The binder covered a surface of mixed strands and loops on a Streptomyces protein of peptidase inhibitor family I36, where aromatic side chains lay among polar and charged ones. All structures and outcomes here reflect how a predictive model saw the interface, and none came from experiment.

Target sequence: MRTRSVLTALGASVALTLGAASGAGADVGPAAPFEDCKRGYICVYTGLNGTGVMQKWLGDDPNWLDGDKQFHGRVRSICNHGTEDPNNLETVLFYFQTNYRSYYASAGKDWCGNTQSDGSSVKLRSHKWVKA

Starting binder, an 86-residue miniprotein: QGSLYIGDLSLEVKKEIMEDILEGVKKNGDKEELKLKKKILKRFKKKLAKELEEIKKNKSSPEKEKMLKEIIKINEKAAKALKKKL

Here is the predicted structure of the unmutated complex.
């Protein structure tokens, strides 16, 4: 009697990769991606899938390097949890330079995701809300 | 990847974006940005051409067709300028 020996259990599923941030008191990101991007905000992150250092805004910011809400890192993920706006200012444009110069990409309402498909980052320096 | 570049943006925003890219390419020498702009311009070119074809088929708006042709010309100028920088 010949035995058939074909088994192939390829556990090809599940790659949940959470980057662990190292540092004094550093925490892993939220339990679900982008959970800490609260309603009303446009959020950016240094890590993939809403991890790493976050900055958030309710409105436009012509210069991320000054003011109260600074962001000096490179962006790997973005989440637009903006609310409905009577003037339809619900889409965010992101720019490489300050003062809304050098367009990079747009994030529509409720869009959350990574900036580059290969997991790399981009350096962004301003954003504004627009009517799409 | 939530790329919502062309399908979700008004023609006015698309024109602003193309004008901004053209101006930025002329002024900016940062190679990382310029390489990404090459990809951005290619994506817009494909989407704008598709949108123009649909508008011509439907004969829905001469004003939109004119504006789209204008935007496509700006895209072509930006791509040409970018090629000289890279």

The binder's N-terminal loop lay near target A107 and S117. Its first helix ran past target L93 and R101 to Y103, and its second met R74, F96, Q97 and S102 to Y104. Each design was made from, and compared with, the best so far, termed the incumbent. Residues named below belong to the binder if numbered 44 or lower, and otherwise to the target.

## Design 1: E33L+I40V

In the second helix, E33 had packed against target F96 and hydrogen-bonded to Q97, while I40 touched Y103 and Y104. Predicted affinity following E33L+I40V decreased sharply, and the starting binder remained the incumbent. L33 touched F96 and Q97 but could not hydrogen-bond through its side chain, and the shorter V40 no longer reached Y104. Either loss could have contributed.

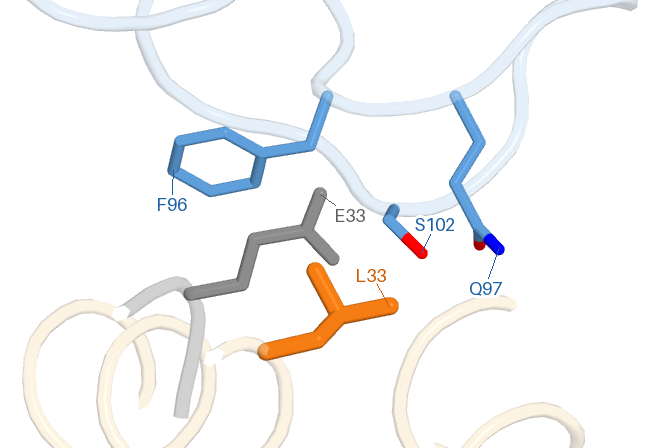
E33L beside target F96, Q97 and S102, with the old side chain gray, the new one orange and target residues blue. These views use one predicted model apiece and draw its polar contacts as dashes; the discussion ignores those that don't recur across predictions.

## Design 2: Y5G+V13L

Loop residue Y5 had only grazed target Y103 to S106, and V13, in the first helix, rested on L93. With Y5G+V13L in place, modelled binding was stronger, and this design became the incumbent. G5 paired backbone to backbone with S106, L13 reached V130, and S10 gained a backbone hydrogen bond to A132. Removing the ring perhaps let the loop approach the target strand, although the mutations were not separated.

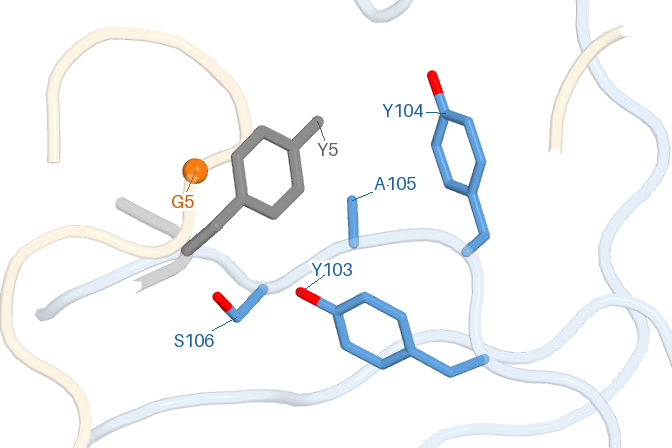
Y5G beside target Y103, Y104, A105 and S106.

## Design 3: E33L+F44Y

E33 now hydrogen-bonded to both Q97 and S102, and F44, further along the second helix, lay against Y103. Following E33L+F44Y, the complex showed greatly impaired predicted binding, and design 2 stood. Y44 added a hydrogen bond to the Y104 backbone, but L33 kept only F96, and the E32 salt bridge to R74 disappeared. The new bond apparently could not offset these polar losses.

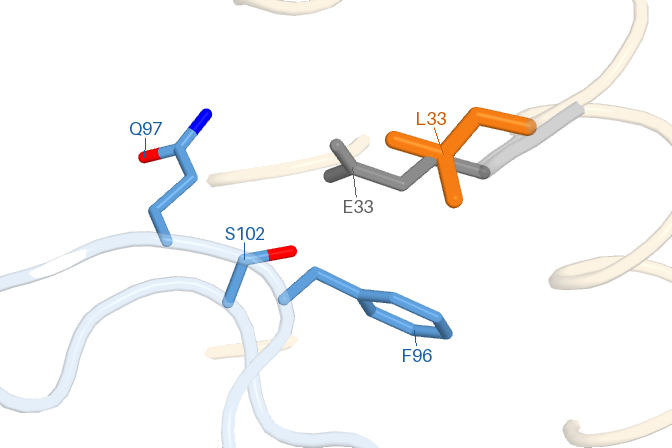
E33L with target F96, Q97 and S102.

## Design 4: E32S+L36V

E32 had paired with target R74, and L36, one helical turn away, packed on F96 and V122. For the E32S+L36V variant, computed binding deteriorated, so neither mutation was kept. Short, uncharged S32 found no stable partner, and V36 exchanged V122 for Y104. The lost charge pair and altered packing were both plausible causes.

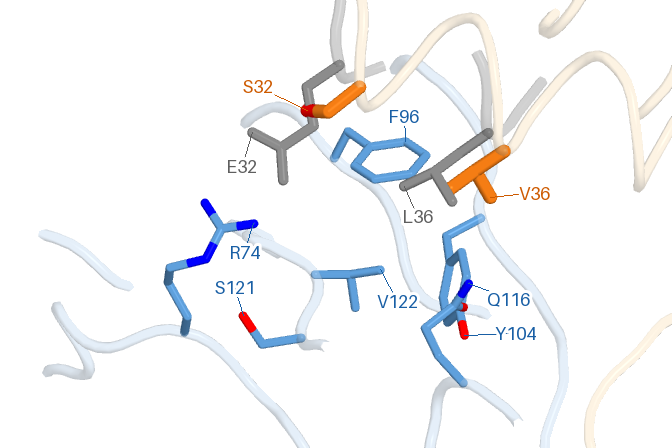
L36V and E32S near target R74, F96, Y104 and V122.

## Design 5: I21T+K39Y

I21, in the first helix, had touched Y103, whereas K39, in the second, merely brushed Q116. Predicted affinity following I21T+K39Y was roughly maintained, and the incumbent was retained. Neither new residue made a lasting contact, and the backbone bonds from G2 to W111 and from S10 to A132 lapsed. These interactions therefore seemed dispensable here.

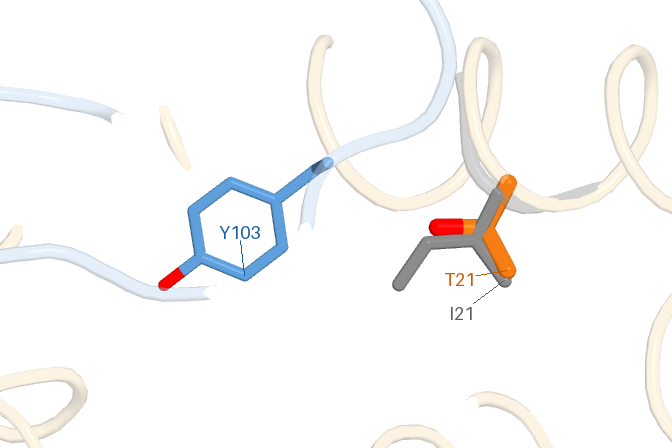
I21T beside target Y103.

## Design 6: G2Y+L36Y

The backbone of loop residue G2 had hydrogen-bonded to W111, and L36 lay on F96 and V122. With G2Y+L36Y in place, binding was predicted to be weaker, and the design was discarded. Y2 only skimmed the target. Y36 kept both partners, added Q116 and hydrogen-bonded to the S121 backbone, yet D20 lost its packing on S102, and I21 on Y103. The added bulk may have shifted the helices.

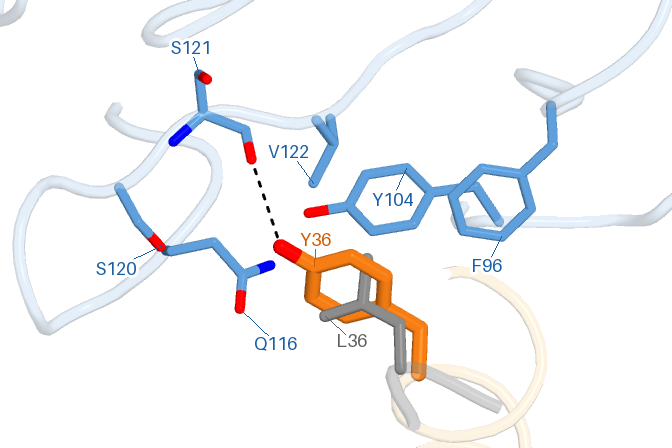
L36Y among target F96, Q116, S121 and V122.

## Design 7: E33Y+L36A

E33 and L36 had shared target F96, with E33 also bonding to Q97 and S102. Following E33Y+L36A, modelled binding was severely impaired, leaving the incumbent unchanged. Y33 made only glancing contact with S102, A36 fell short of V122, and the R74 salt bridge broke. Polar anchoring and hydrophobic packing had probably suffered together.

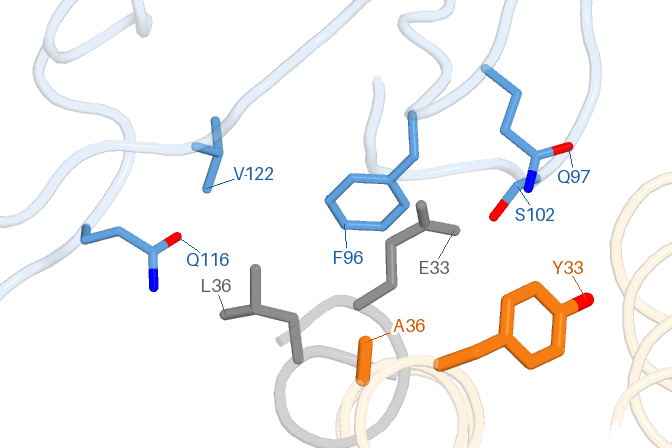
E33Y and L36A near target F96, Q97, S102 and V122.

## Design 8: G2N+L13Y

G2 had bonded to W111, and L13 packed against V130. For the G2N+L13Y variant, expected binding deteriorated markedly, and it was rejected. N2 scarcely met the target. Y13 touched both L93 and V130, but S10 lost its bond to A132, and D20 and I21 lost packing. An aromatic ring may have been too large to let the first helix sit properly.

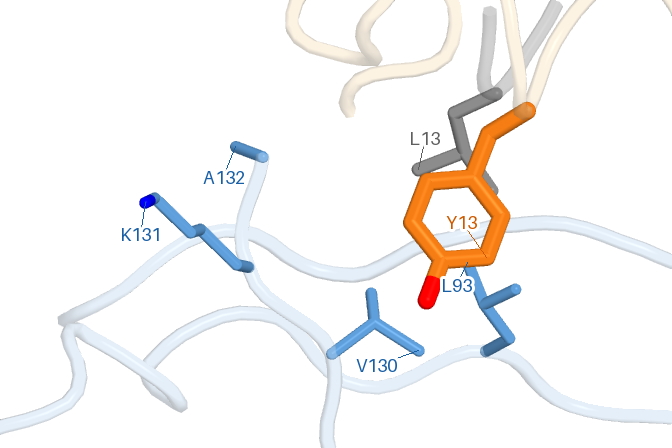
L13Y beside target L93, V130 and A132.

## Design 9: E33W+F44M

E33 had engaged F96, Q97 and S102, and F44 rested on Y103. Computed affinity following E33W+F44M decreased steeply, and neither mutation was carried forward. W33 retained F96 and a hydrogen bond to S102, but none to Q97, while the flexible M44 left Y103. Keeping the S102 bond was evidently insufficient, though the loss of aromatic packing may also have mattered.

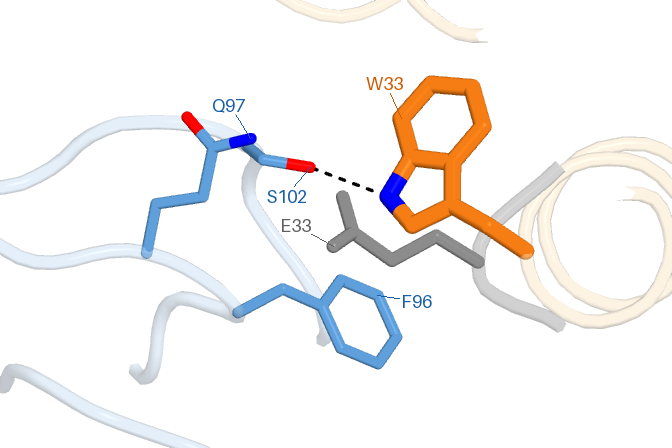
E33W with target F96, Q97 and S102.

## Design 10: L13K+E33R

L13 had covered V130, and E33 bonded to Q97 and S102. With L13K+E33R in place, predicted binding was far weaker than for the incumbent, which stayed. K13 hardly touched L93, and R33 kept only F96. Lysine likely suited the hydrophobic patch poorly, and arginine, a hydrogen-bond donor, could not replace an accepting carboxylate.

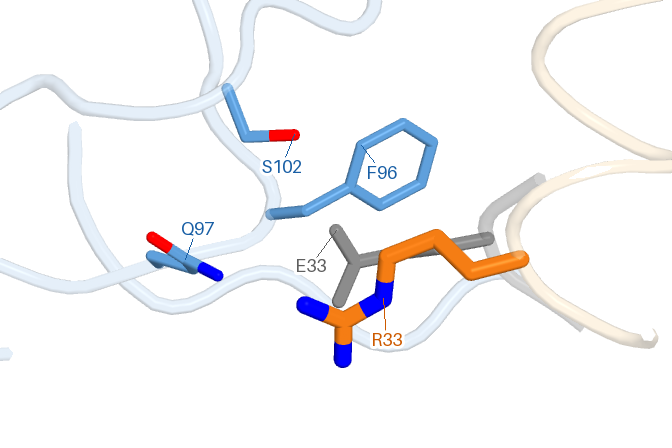
E33R with target F96, Q97 and S102.

## Design 11: Q1R+E33P

The terminal Q1 had lightly touched W111, while E33 held F96, Q97 and S102. Following Q1R+E33P, the complex showed impaired binding in the model, and the design was dropped. R1 found no consistent partner. P33 still met F96, but the hydrogen bonds and neighbouring salt bridge were gone. Proline may also have disturbed the helix.

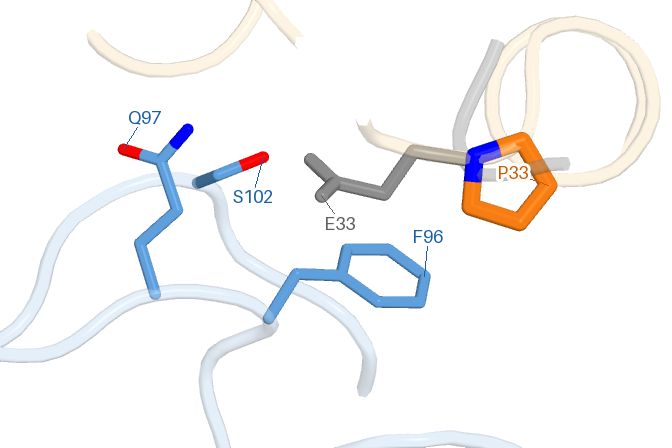
E33P with target F96, Q97 and S102.

## Design 12: G2N+E33L

G2 had bonded to W111, and E33 to Q97 and S102. For the G2N+E33L variant, predicted binding deteriorated, and design 2 again stood. N2 only grazed W111, L33 retained F96 alone, and E32 parted from R74. Missing polar bonds were again a likely cause, but the contacts did not explain why the decline was smaller than in design 8.

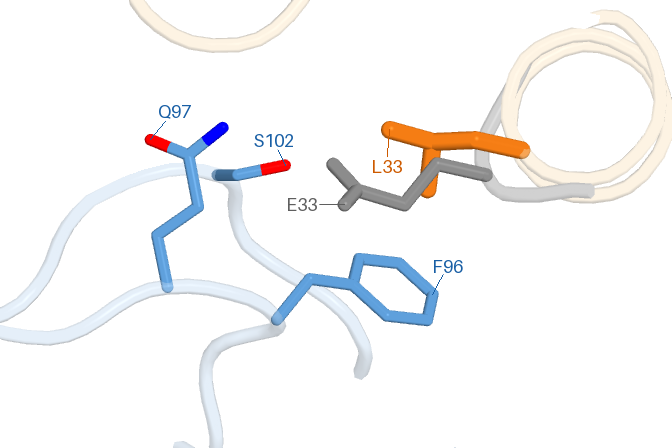
E33L against target F96, Q97 and S102.

## Design 13: L4S+L36D

Loop residue L4 had nestled among target I78, Y104, A105, A107, W111 and T115, and L36 covered F96 and V122. Modelled affinity following L4S+L36D decreased greatly, and the pair was rejected. S4 barely reached S106, and D36 kept only F96. Small polar and charged groups presumably could not replace leucine on these largely nonpolar surfaces.

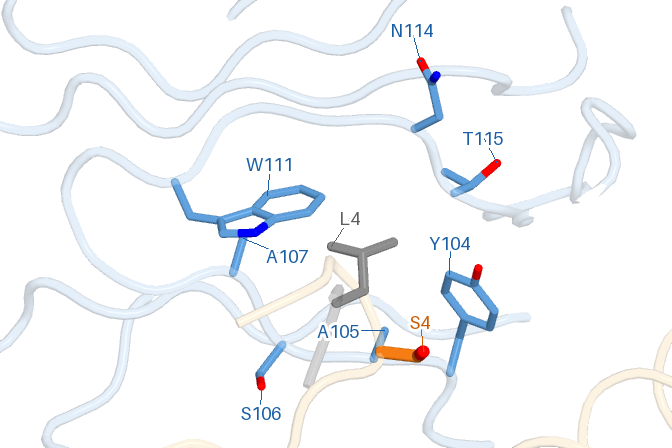
L4S near target Y104, A105, S106, A107 and W111.

## Design 14: E33R+L36D

E33 and L36 had flanked F96, also contacting Q97, S102 and V122 between them. With E33R+L36D in place, computed binding was much weaker, so the incumbent remained. R33 touched Q97 without hydrogen-bonding, D36 lost V122, and the R74 salt bridge vanished. Moving the carboxylate one turn along the helix seemingly set it against a ring rather than its polar partners.

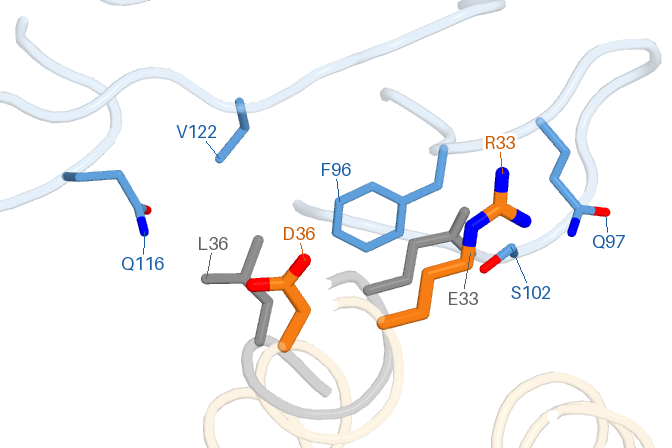
E33R and L36D near target F96, Q97, S102 and V122.

## Design 15: G24A+K37L

G24, in the first helix, had lacked a stable contact, and K37, in the second, touched F96 and hydrogen-bonded to S102. Following G24A+K37L, the complex showed improved predicted binding, and this design became the incumbent. A24 packed against S102, L37 lay on F96, and I40 also reached that ring. Nonpolar packing, perhaps aided by alanine's preference for helices, appeared to outweigh the lost bonds of K37 and G2, though neither mutation was tested alone.

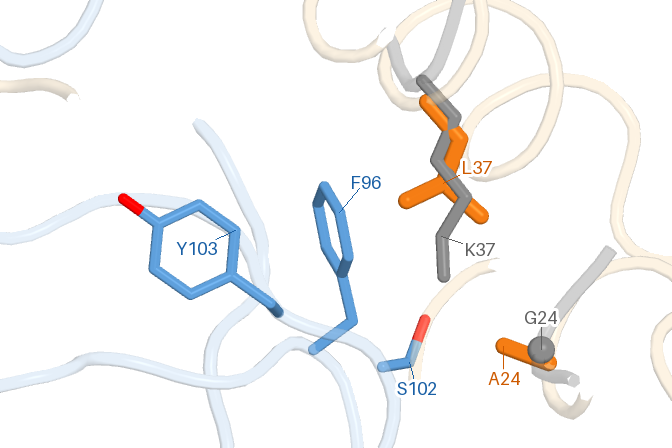
K37L and G24A beside target F96, S102 and Y103.

## Design 16: L4N+E33R

L4 had packed on A105, A107 and W111, and E33 still bonded to Q97 and S102. For the L4N+E33R variant, predicted binding deteriorated drastically, and it was discarded. The model could not place this binder reliably, so no new contacts could be assigned. Removing a hydrophobic anchor and a polar one together was a plausible cause.

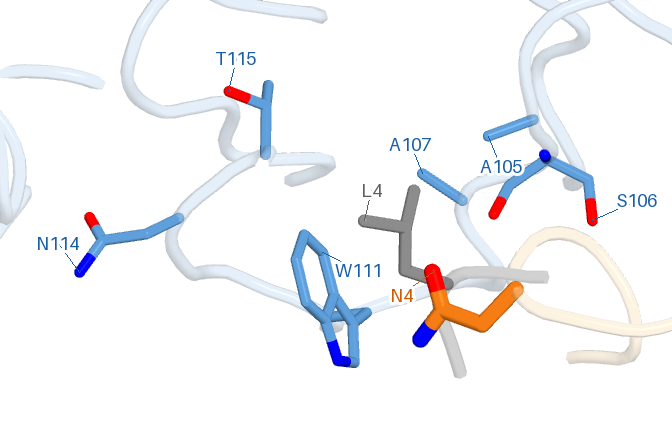
L4N, overlaid on the incumbent's pose, near target A105, A107 and W111.

## The resulting binder

Design 15, carrying Y5G+V13L+G24A+K37L, was the best overall, with a confidently modelled interface and far stronger predicted binding than the start.

Its sequence: QGSLGIGDLSLELKKEIMEDILEAVKKNGDKEELKLLKKILKRFKKKLAKELEEIKKNKSSPEKEKMLKEIIKINEKAAKALKKKL

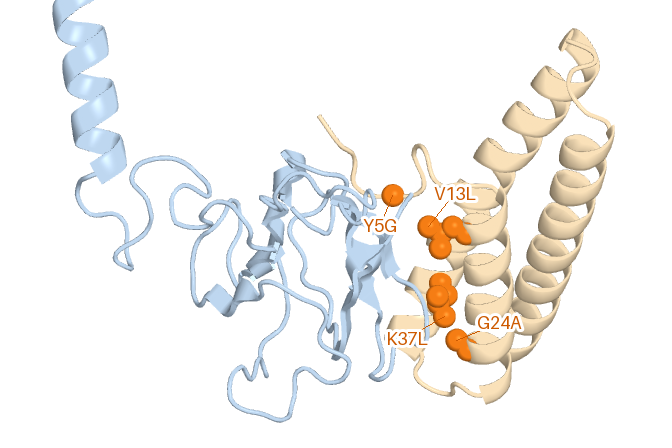
The final complex, with the target pale blue, the binder pale orange and side chains differing from the start as orange spheres.

Because mutations came in pairs, preferences at single positions remained inferences. In the binder's loop, the predictions favored leucine at position 4, against target A105, A107 and W111, and glycine at 5, pairing with the S106 backbone. In the first helix, they favored leucine at 13, near L93 and V130, and alanine at 24, against S102. D20, never varied, bonded to the S102 and Y103 backbone.

In the second helix, the predictions favored nonpolar L36, L37, I40 and F44 over target F96, Y103 and Y104, together with glutamates at 32, for R74, and at 33, for Q97 and S102. Every design replacing E33 or L36 fared worse. Polar residues at 4 and tyrosine or lysine at 13 were likewise disfavored, whereas changes at 21 and 39 appeared tolerated.